Interviewer: The target is a DNA-binding protein from an unclassified member of the Microviridae, with this sequence: MLFTVFSIYDSAIQTWMPPLYGRNKGEMLRNFADAVSDPGSKLAKHPGDFALFELGTWDDDKNIFDLHKAPIRLCMAIDFVKTPPAAGARGLGTGPQERSEATGASSGTK
The starting binder is a nanobody: QVQLVESGGGLVQAGGSLRLSCAASGSIASAEYMGWYRQAPGKQRELVAAIVKGGPTNYADSVKGRFTLSRDNAKNTVYLQMNSLKPEDTAVYYCNVFDRGDYWGQGTQVTVSS
Every structure discussed here is modelled, and whether a replacement helps, hurts or changes nothing is likewise computed, not measured. Take p.Phe98Met + p.Arg100Lys first, both in CDR3. How does that mutant fare?

Designer: It is disfavored by the calculation, so the starting design stays the reference. Counting residues sequentially along each chain, the binder's Phe98 packs against the target's Tyr9, Ser11, Asp49, Phe50, Ala51, Phe53 and Met76. Met98 keeps only Tyr9, Ser11, Ala51 and Met76. At position 100, the backbone hydrogen bond with Ser11's backbone survives the change to lysine. The likelier cost is the lost aromatic surface at 98, though the pair can't prove it.

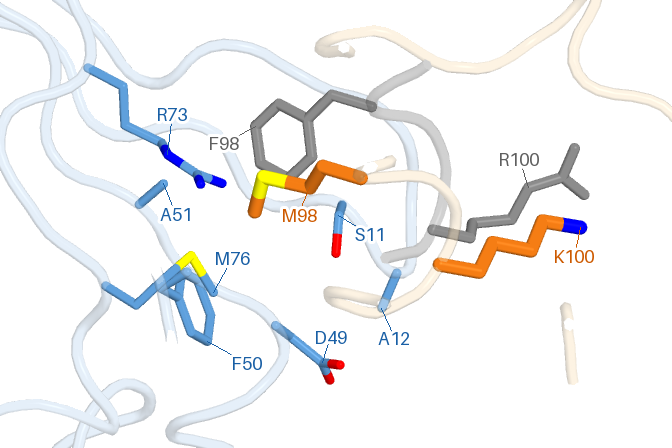
Close-up of p.Phe98Met + p.Arg100Lys beside target residues Ser11, Ala12, Asp49, Phe50, Ala51, Arg73 and Met76; old side chains are gray, new ones orange and target residues blue. In every panel, a dashed line is a polar contact in that particular model; the text follows the consensus of the predictions, so the two can differ.

Interviewer: And p.Phe98Leu by itself?

Designer: That mutant comes out behind in the prediction too, and the reference is unchanged. Leu98 still packs on the target's Tyr9, Ser11, Phe53 and Met76 but gives up Asp49, Phe50 and Ala51. The binding pose also shifts, and Asn58 in CDR2 loses its side-chain hydrogen bond to the backbone of Pro71. Leucine is nonpolar but smaller than phenylalanine, which probably leaves this patch less well covered.

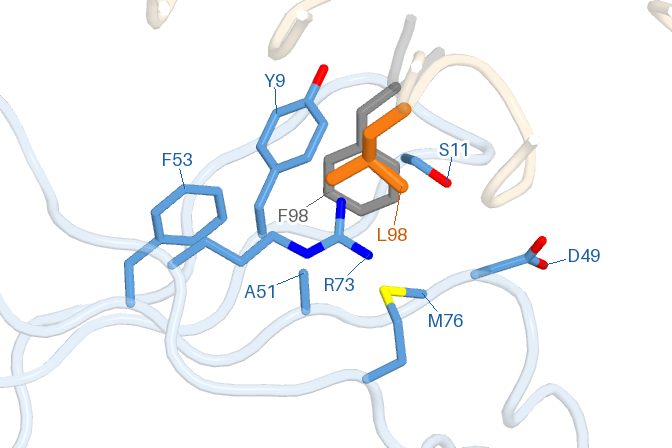
Close-up of p.Phe98Leu with target residues Tyr9, Ser11, Asp49, Ala51, Phe53, Arg73 and Met76.

Interviewer: What if the same leucine is paired with a CDR1 change, p.Glu32Ile + p.Phe98Leu?

Designer: Now the modelled interaction gets stronger, and both replacements enter the reference. Glu32 packs on the target's Tyr9 and Trp16 and hydrogen-bonds to Trp16; Ile32 keeps the packing without the hydrogen bond. Leu98 rests on Ser11, Phe53 and Met76. In the shifted pose, the side chain of Arg100 gains a hydrogen bond to the backbone of Ala12 and packs on Gln14. Since leucine alone falls behind, isoleucine seems to make the difference here, plausibly because a nonpolar side chain suits two aromatic neighbors better than a charged one.

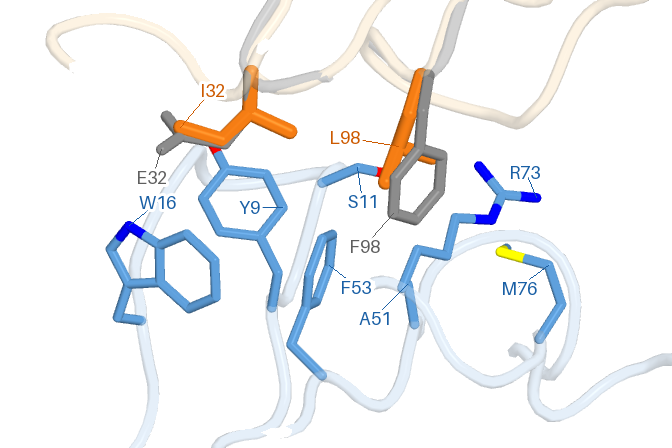
Close-up of p.Glu32Ile + p.Phe98Leu, with the old binder laid onto the new pose, near target residues Tyr9, Ser11, Trp16, Ala51, Phe53, Arg73 and Met76.

Interviewer: From that reference, consider p.Gly101Ile + p.Tyr103Arg, at the end of CDR3.

Designer: This one is computed to be strongly unfavorable, and the reference holds. Gly101 gives a backbone hydrogen bond to the target's Ser11, while Tyr103 has only slight contact with Arg90. The model finds no trustworthy placement for the mutant, so its new contacts can't be read. One inference is that a bulky side chain at 101 crowds a spot where glycine has none, but the pair doesn't separate the two effects.

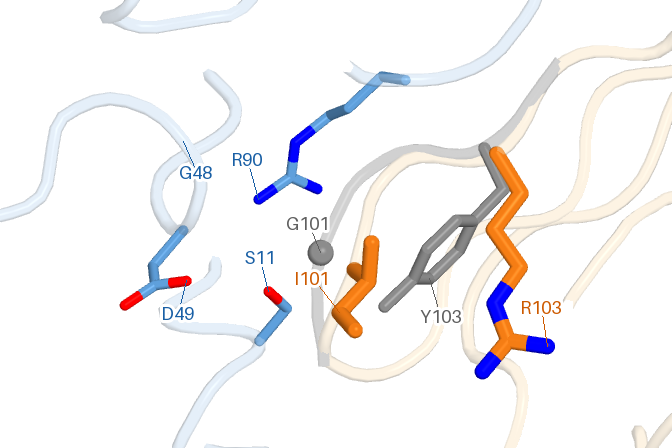
Close-up of p.Gly101Ile + p.Tyr103Arg, laid onto the earlier design's pose, near target residues Ser11, Gly48, Asp49 and Arg90.

Interviewer: Next, p.Tyr33Glu in CDR1 with p.Arg100Lys in CDR3. Glutamate would face an arginine there.

Designer: It does, yet the mutant comes out behind, and the reference stays. Tyr33 packs on the target's Phe53 and Arg73. Glu33 forms a salt bridge with Arg73 and packs on it but loses Phe53. Meanwhile Lys100 drops the hydrogen bonds to Ser11 and Ala12 and the packing on Gln14, keeping only faint contact with all three. The new charge pair apparently doesn't repay those combined losses.

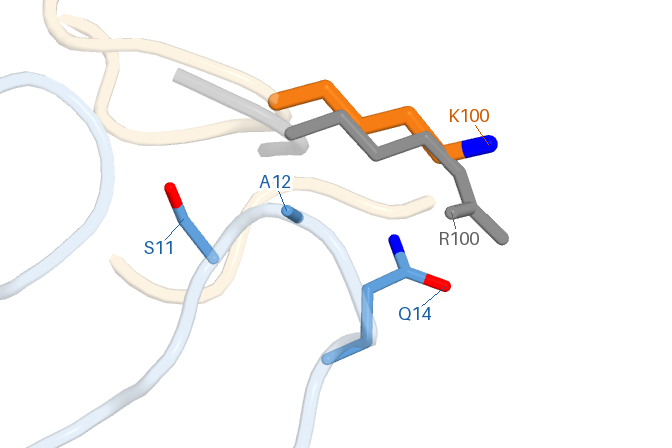
Close-up of p.Arg100Lys, from the mutant that also carries p.Tyr33Glu, with target residues Ser11, Ala12 and Gln14.

Interviewer: How about p.Tyr33Gly + p.Leu98Trp, one side chain removed and another enlarged?

Designer: The calculation disfavors it heavily, leaving the reference as it was. Tyr33 covers the target's Phe53 and Arg73, and Leu98 packs on Ser11, Phe53 and Met76. No reliable pose emerges for the mutant. Glycine has no side chain with which to cover Phe53 and Arg73, which may be part of the problem; tryptophan's share is unknown.

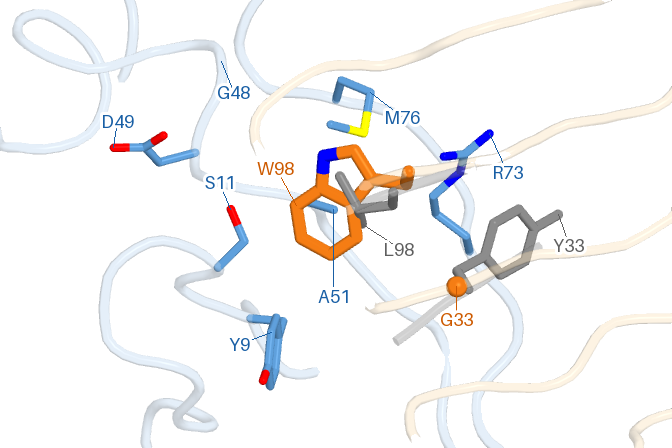
Close-up of p.Tyr33Gly + p.Leu98Trp with target residues Tyr9, Ser11, Gly48, Asp49, Ala51, Arg73 and Met76.

Interviewer: Then p.Val52Phe in CDR2 plus p.Arg100Gln in CDR3?

Designer: The modelled interaction gets much weaker, so neither replacement is kept. Val52 packs on the target's Trp16 and Pro71, and Phe52 actually adds Phe53 and Ala70. Gln100, however, loses Arg100's hydrogen bonds to Ser11 and Ala12 and its packing on Gln14, and the pose moves. The loss at 100 may outweigh the extra packing at 52, but the two changes are not separated.

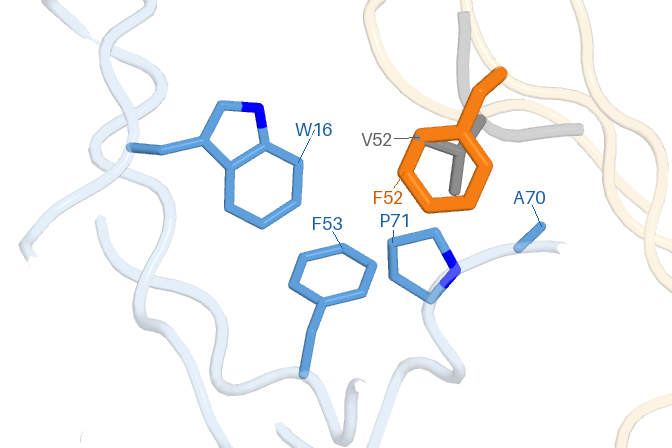
Close-up of p.Val52Phe, from the mutant that also carries p.Arg100Gln, with target residues Trp16, Phe53, Ala70 and Pro71.

Interviewer: Same CDR2 position, different chemistry: p.Val52Asp + p.Asp99Thr.

Designer: Far behind in the prediction, and the reference remains. Val52 sits against the target's Trp16 and Pro71, whereas Asp99 in CDR3 only grazes Gln14. The mutant has no dependable pose to compare. A negative charge placed against a largely nonpolar patch is a plausible culprit.

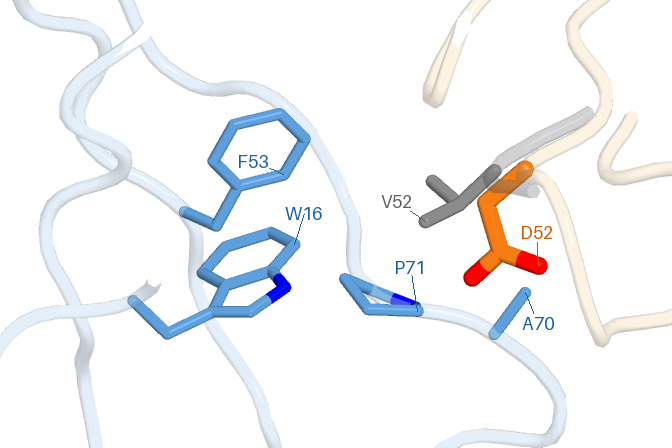
Close-up of p.Val52Asp, from the mutant that also carries p.Asp99Thr, with target residues Trp16, Phe53, Ala70 and Pro71.

Interviewer: What about p.Asn96Arg + p.Tyr103Asn, both in CDR3?

Designer: Computed to be unfavorable by a wide margin; the reference stands. Asn96 hydrogen-bonds to the target's Arg73, and Tyr103 lies lightly against Arg90. Again the mutant's position is too uncertain to read. Arginine at 96 would bring a positive charge toward Arg73, and that repulsion may contribute.

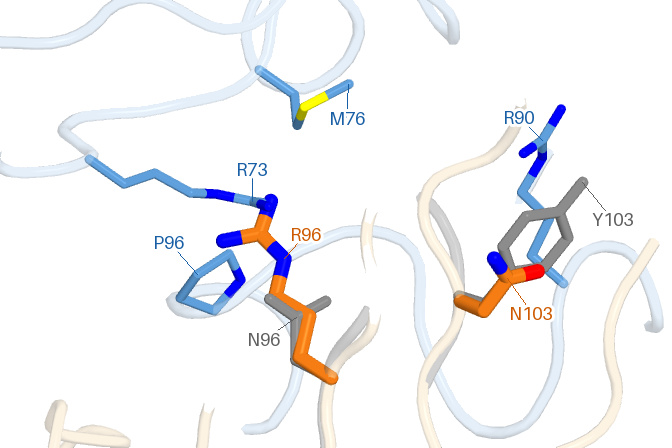
Close-up of p.Asn96Arg + p.Tyr103Asn, laid onto the earlier design's pose, near target residues Arg73, Met76, Arg90 and Pro96.

Interviewer: And p.Asn58Pro in CDR2 with p.Arg100Ile in CDR3?

Designer: This mutant is strongly disfavored by the calculation, with no change to the reference. Asn58 now has only marginal contact with the target's Ile72. Arg100 does more: a backbone hydrogen bond with Ser11, a side-chain one to the backbone of Ala12, and packing on Gln14. The mutant's pose is unreliable, but isoleucine's side chain cannot hydrogen-bond, so the link to Ala12 would be expected to go.

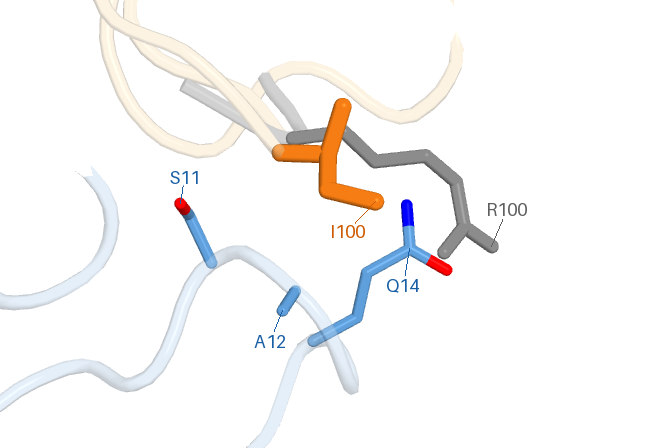
Close-up of p.Arg100Ile, from the mutant that also carries p.Asn58Pro, laid onto the earlier design's pose near target residues Ser11, Ala12 and Gln14.

Interviewer: Try p.Asp99Ile + p.Tyr103Arg.

Designer: It comes out ahead in the prediction, and both replacements join the reference. The contacts don't explain why. Asp99 and Tyr103 touch the target's Gln14 and Arg90 only slightly, and neither Ile99 nor Arg103 makes a steady contact. The pose shifts, and Arg100 even loses its packing on Gln14. Credit belongs to the pair, not to either member.

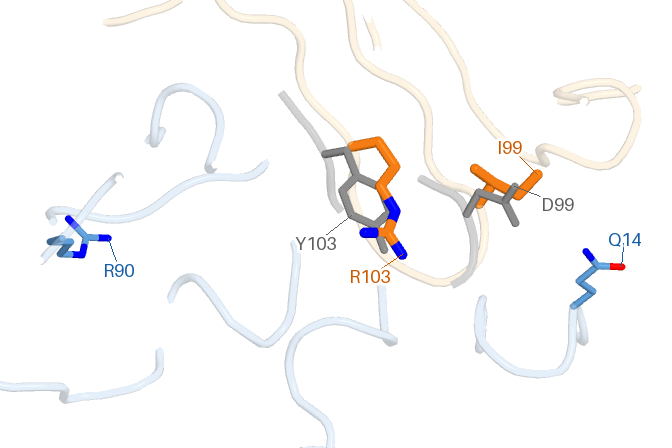
Close-up of p.Asp99Ile + p.Tyr103Arg with target residues Gln14 and Arg90.

Interviewer: With those two included, what does p.Gly101Tyr do alone?

Designer: The modelled interaction becomes far weaker, so Gly101 stays in the reference. Its backbone hydrogen bond to the target's Ser11 is the contact at stake, and the mutant has no credible pose. Here the replacement stands alone, so the loss is its own. Together with the earlier isoleucine result, it suggests there is little room for a large side chain at 101.

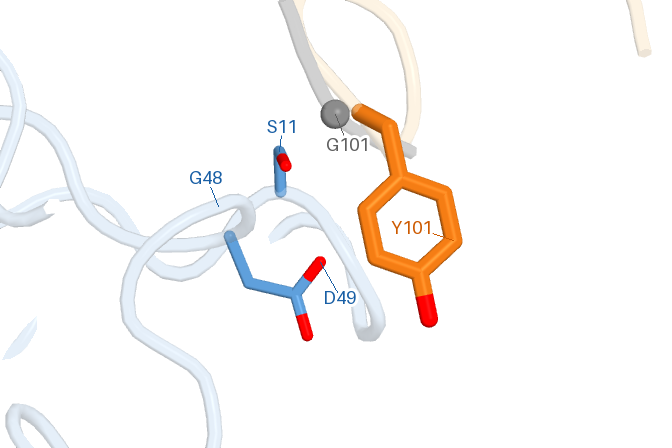
Close-up of p.Gly101Tyr, laid onto the earlier design's pose, near target residues Ser11, Gly48 and Asp49.

Interviewer: Now p.Pro56Glu in CDR2 together with p.Leu98Asn in CDR3. Glutamate would be near a lysine.

Designer: That doesn't rescue it: the mutant falls far behind, and the reference is retained. Pro56 packs on the target's Lys69 and Ala70, and Leu98 on Ser11 and Met76. No pose is convincing enough to show whether Glu56 ever pairs with Lys69. Polar asparagine is a poor match for Met76, which may account for some of the drop.

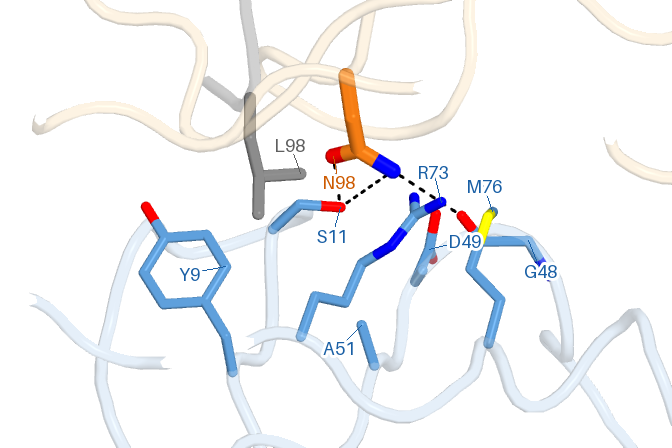
Close-up of p.Leu98Asn, from the mutant that also carries p.Pro56Glu, with target residues Tyr9, Ser11, Gly48, Asp49, Ala51, Arg73 and Met76.

Interviewer: p.Tyr33Pro + p.Gly55Arg?

Designer: Heavily disfavored, and not carried forward. Tyr33 in CDR1 packs on the target's Phe53 and Arg73; Gly55 in CDR2 merely brushes Ala70. The mutant can't be placed with confidence. Proline lacks tyrosine's aromatic ring, so weaker cover of Phe53 is a reasonable guess, with arginine's part left open.

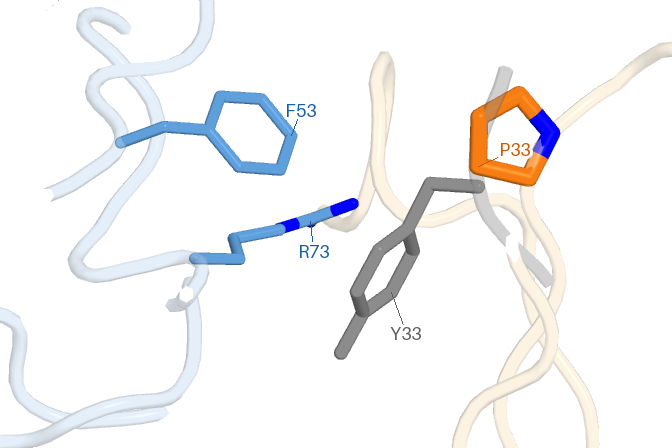
Close-up of p.Tyr33Pro, from the mutant that also carries p.Gly55Arg, laid onto the earlier design's pose near target residues Phe53 and Arg73.

Interviewer: Would a larger nonpolar group do at position 32, as in p.Ile32Phe?

Designer: No, the prediction puts it behind, and Ile32 remains in the reference. Ile32 packs on the target's Tyr9 and Trp16. Phe32 holds both and adds Phe53 and Pro71, while Leu98 gains Tyr9. Against that, the pose shifts and Val52 loses packing on Phe53. The listed contacts mostly increase, so they don't explain the result.

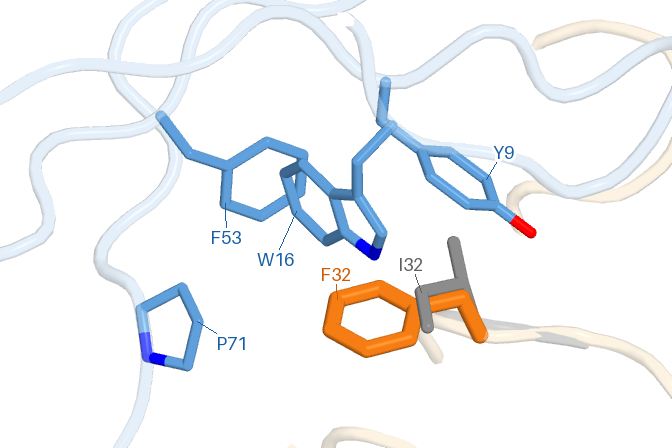
Close-up of p.Ile32Phe with target residues Tyr9, Trp16, Phe53 and Pro71.

Interviewer: And p.Ile32Met + p.Asn96Gln?

Designer: Computed to be much worse, leaving the reference alone. Yet Met32 packs on the same Tyr9 and Trp16 of the target, and Gln96 has the same faint contact with Arg73 as Asn96. The pose does shift, but these contacts don't reveal the cause or which replacement is responsible.

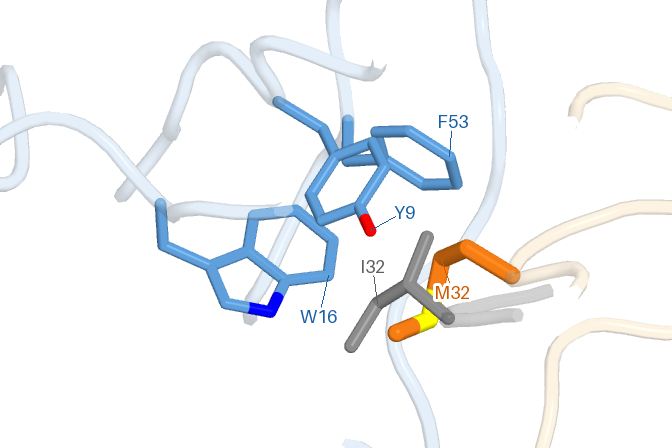
Close-up of p.Ile32Met, from the mutant that also carries p.Asn96Gln, with target residues Tyr9, Trp16 and Phe53.

Interviewer: Back to CDR2, with p.Gly55Phe alone?

Designer: This replacement is favored by the calculation and enters the reference. Gly55 only skims the target's Ala70, whereas Phe55 packs on Ala70 and Pro71. The pose adjusts: Val52 gains packing on Trp16, while Pro56 gives up Lys69 and Ala70. A nonpolar aromatic ring suits the alanine and proline surface, which likely outweighs what Pro56 loses.

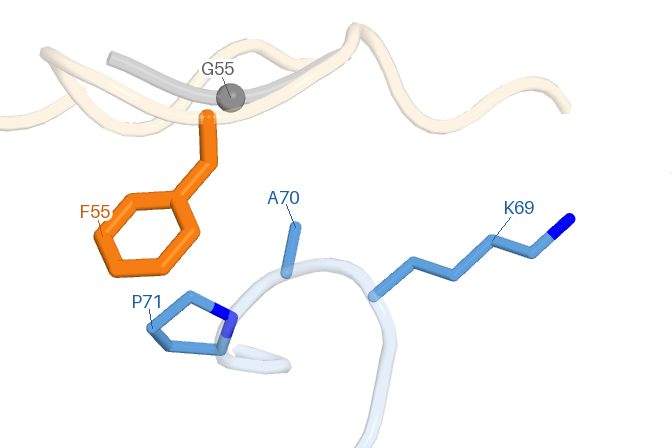
Close-up of p.Gly55Phe with target residues Lys69, Ala70 and Pro71.

Interviewer: So which design is the overall best?

Designer: The last reference, carrying p.Glu32Ile, p.Gly55Phe, p.Phe98Leu, p.Asp99Ile and p.Tyr103Arg. It is predicted to be far better than the start, with a confidently modelled interface: QVQLVESGGGLVQAGGSLRLSCAASGSIASAIYMGWYRQAPGKQRELVAAIVKGFPTNYADSVKGRFTLSRDNAKNTVYLQMNSLKPEDTAVYYCNVLIRGDRWGQGTQVTVSS

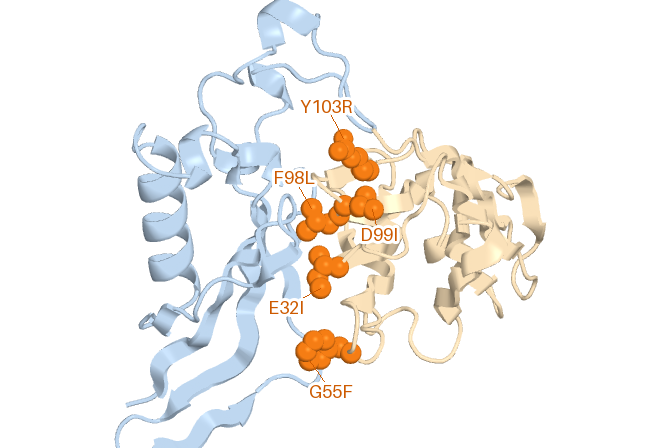
The whole final complex, with the target pale blue, the binder pale orange and the side chains that differ from the start shown as orange spheres.

Interviewer: What does this target want from a binder?

Designer: The predictions favor nonpolar side chains over its mixed aromatic and proline surface. Isoleucine at 32 covers Tyr9 and Trp16, and both phenylalanine and methionine fall behind there, the latter only tested in a pair. Valine at 52 meets Trp16 and Pro71, and phenylalanine at 55 covers Ala70 and Pro71. Leucine at 98 meets Ser11 and Met76, but its benefit appears only alongside Ile32.

Tyrosine at 33 is worth keeping against Phe53 and Arg73: glutamate, glycine and proline all fall behind, though always with a second change. Arg73 also wants a negative partner, supplied by Asp102's salt bridge. Glycine at 101 has the clearest case, since it hydrogen-bonds through its backbone to Ser11 and tyrosine alone is heavily disfavored. Arginine at 100 looks worth keeping too, although its replacements are never tested singly.

The predictions advise against large side chains at 101 and, more tentatively, against a charge at 52 or added positive charge at 96. They also caution against counting contacts: Phe32 gains some and still falls behind, while Ile99 and Arg103 help as a pair without touching the target steadily.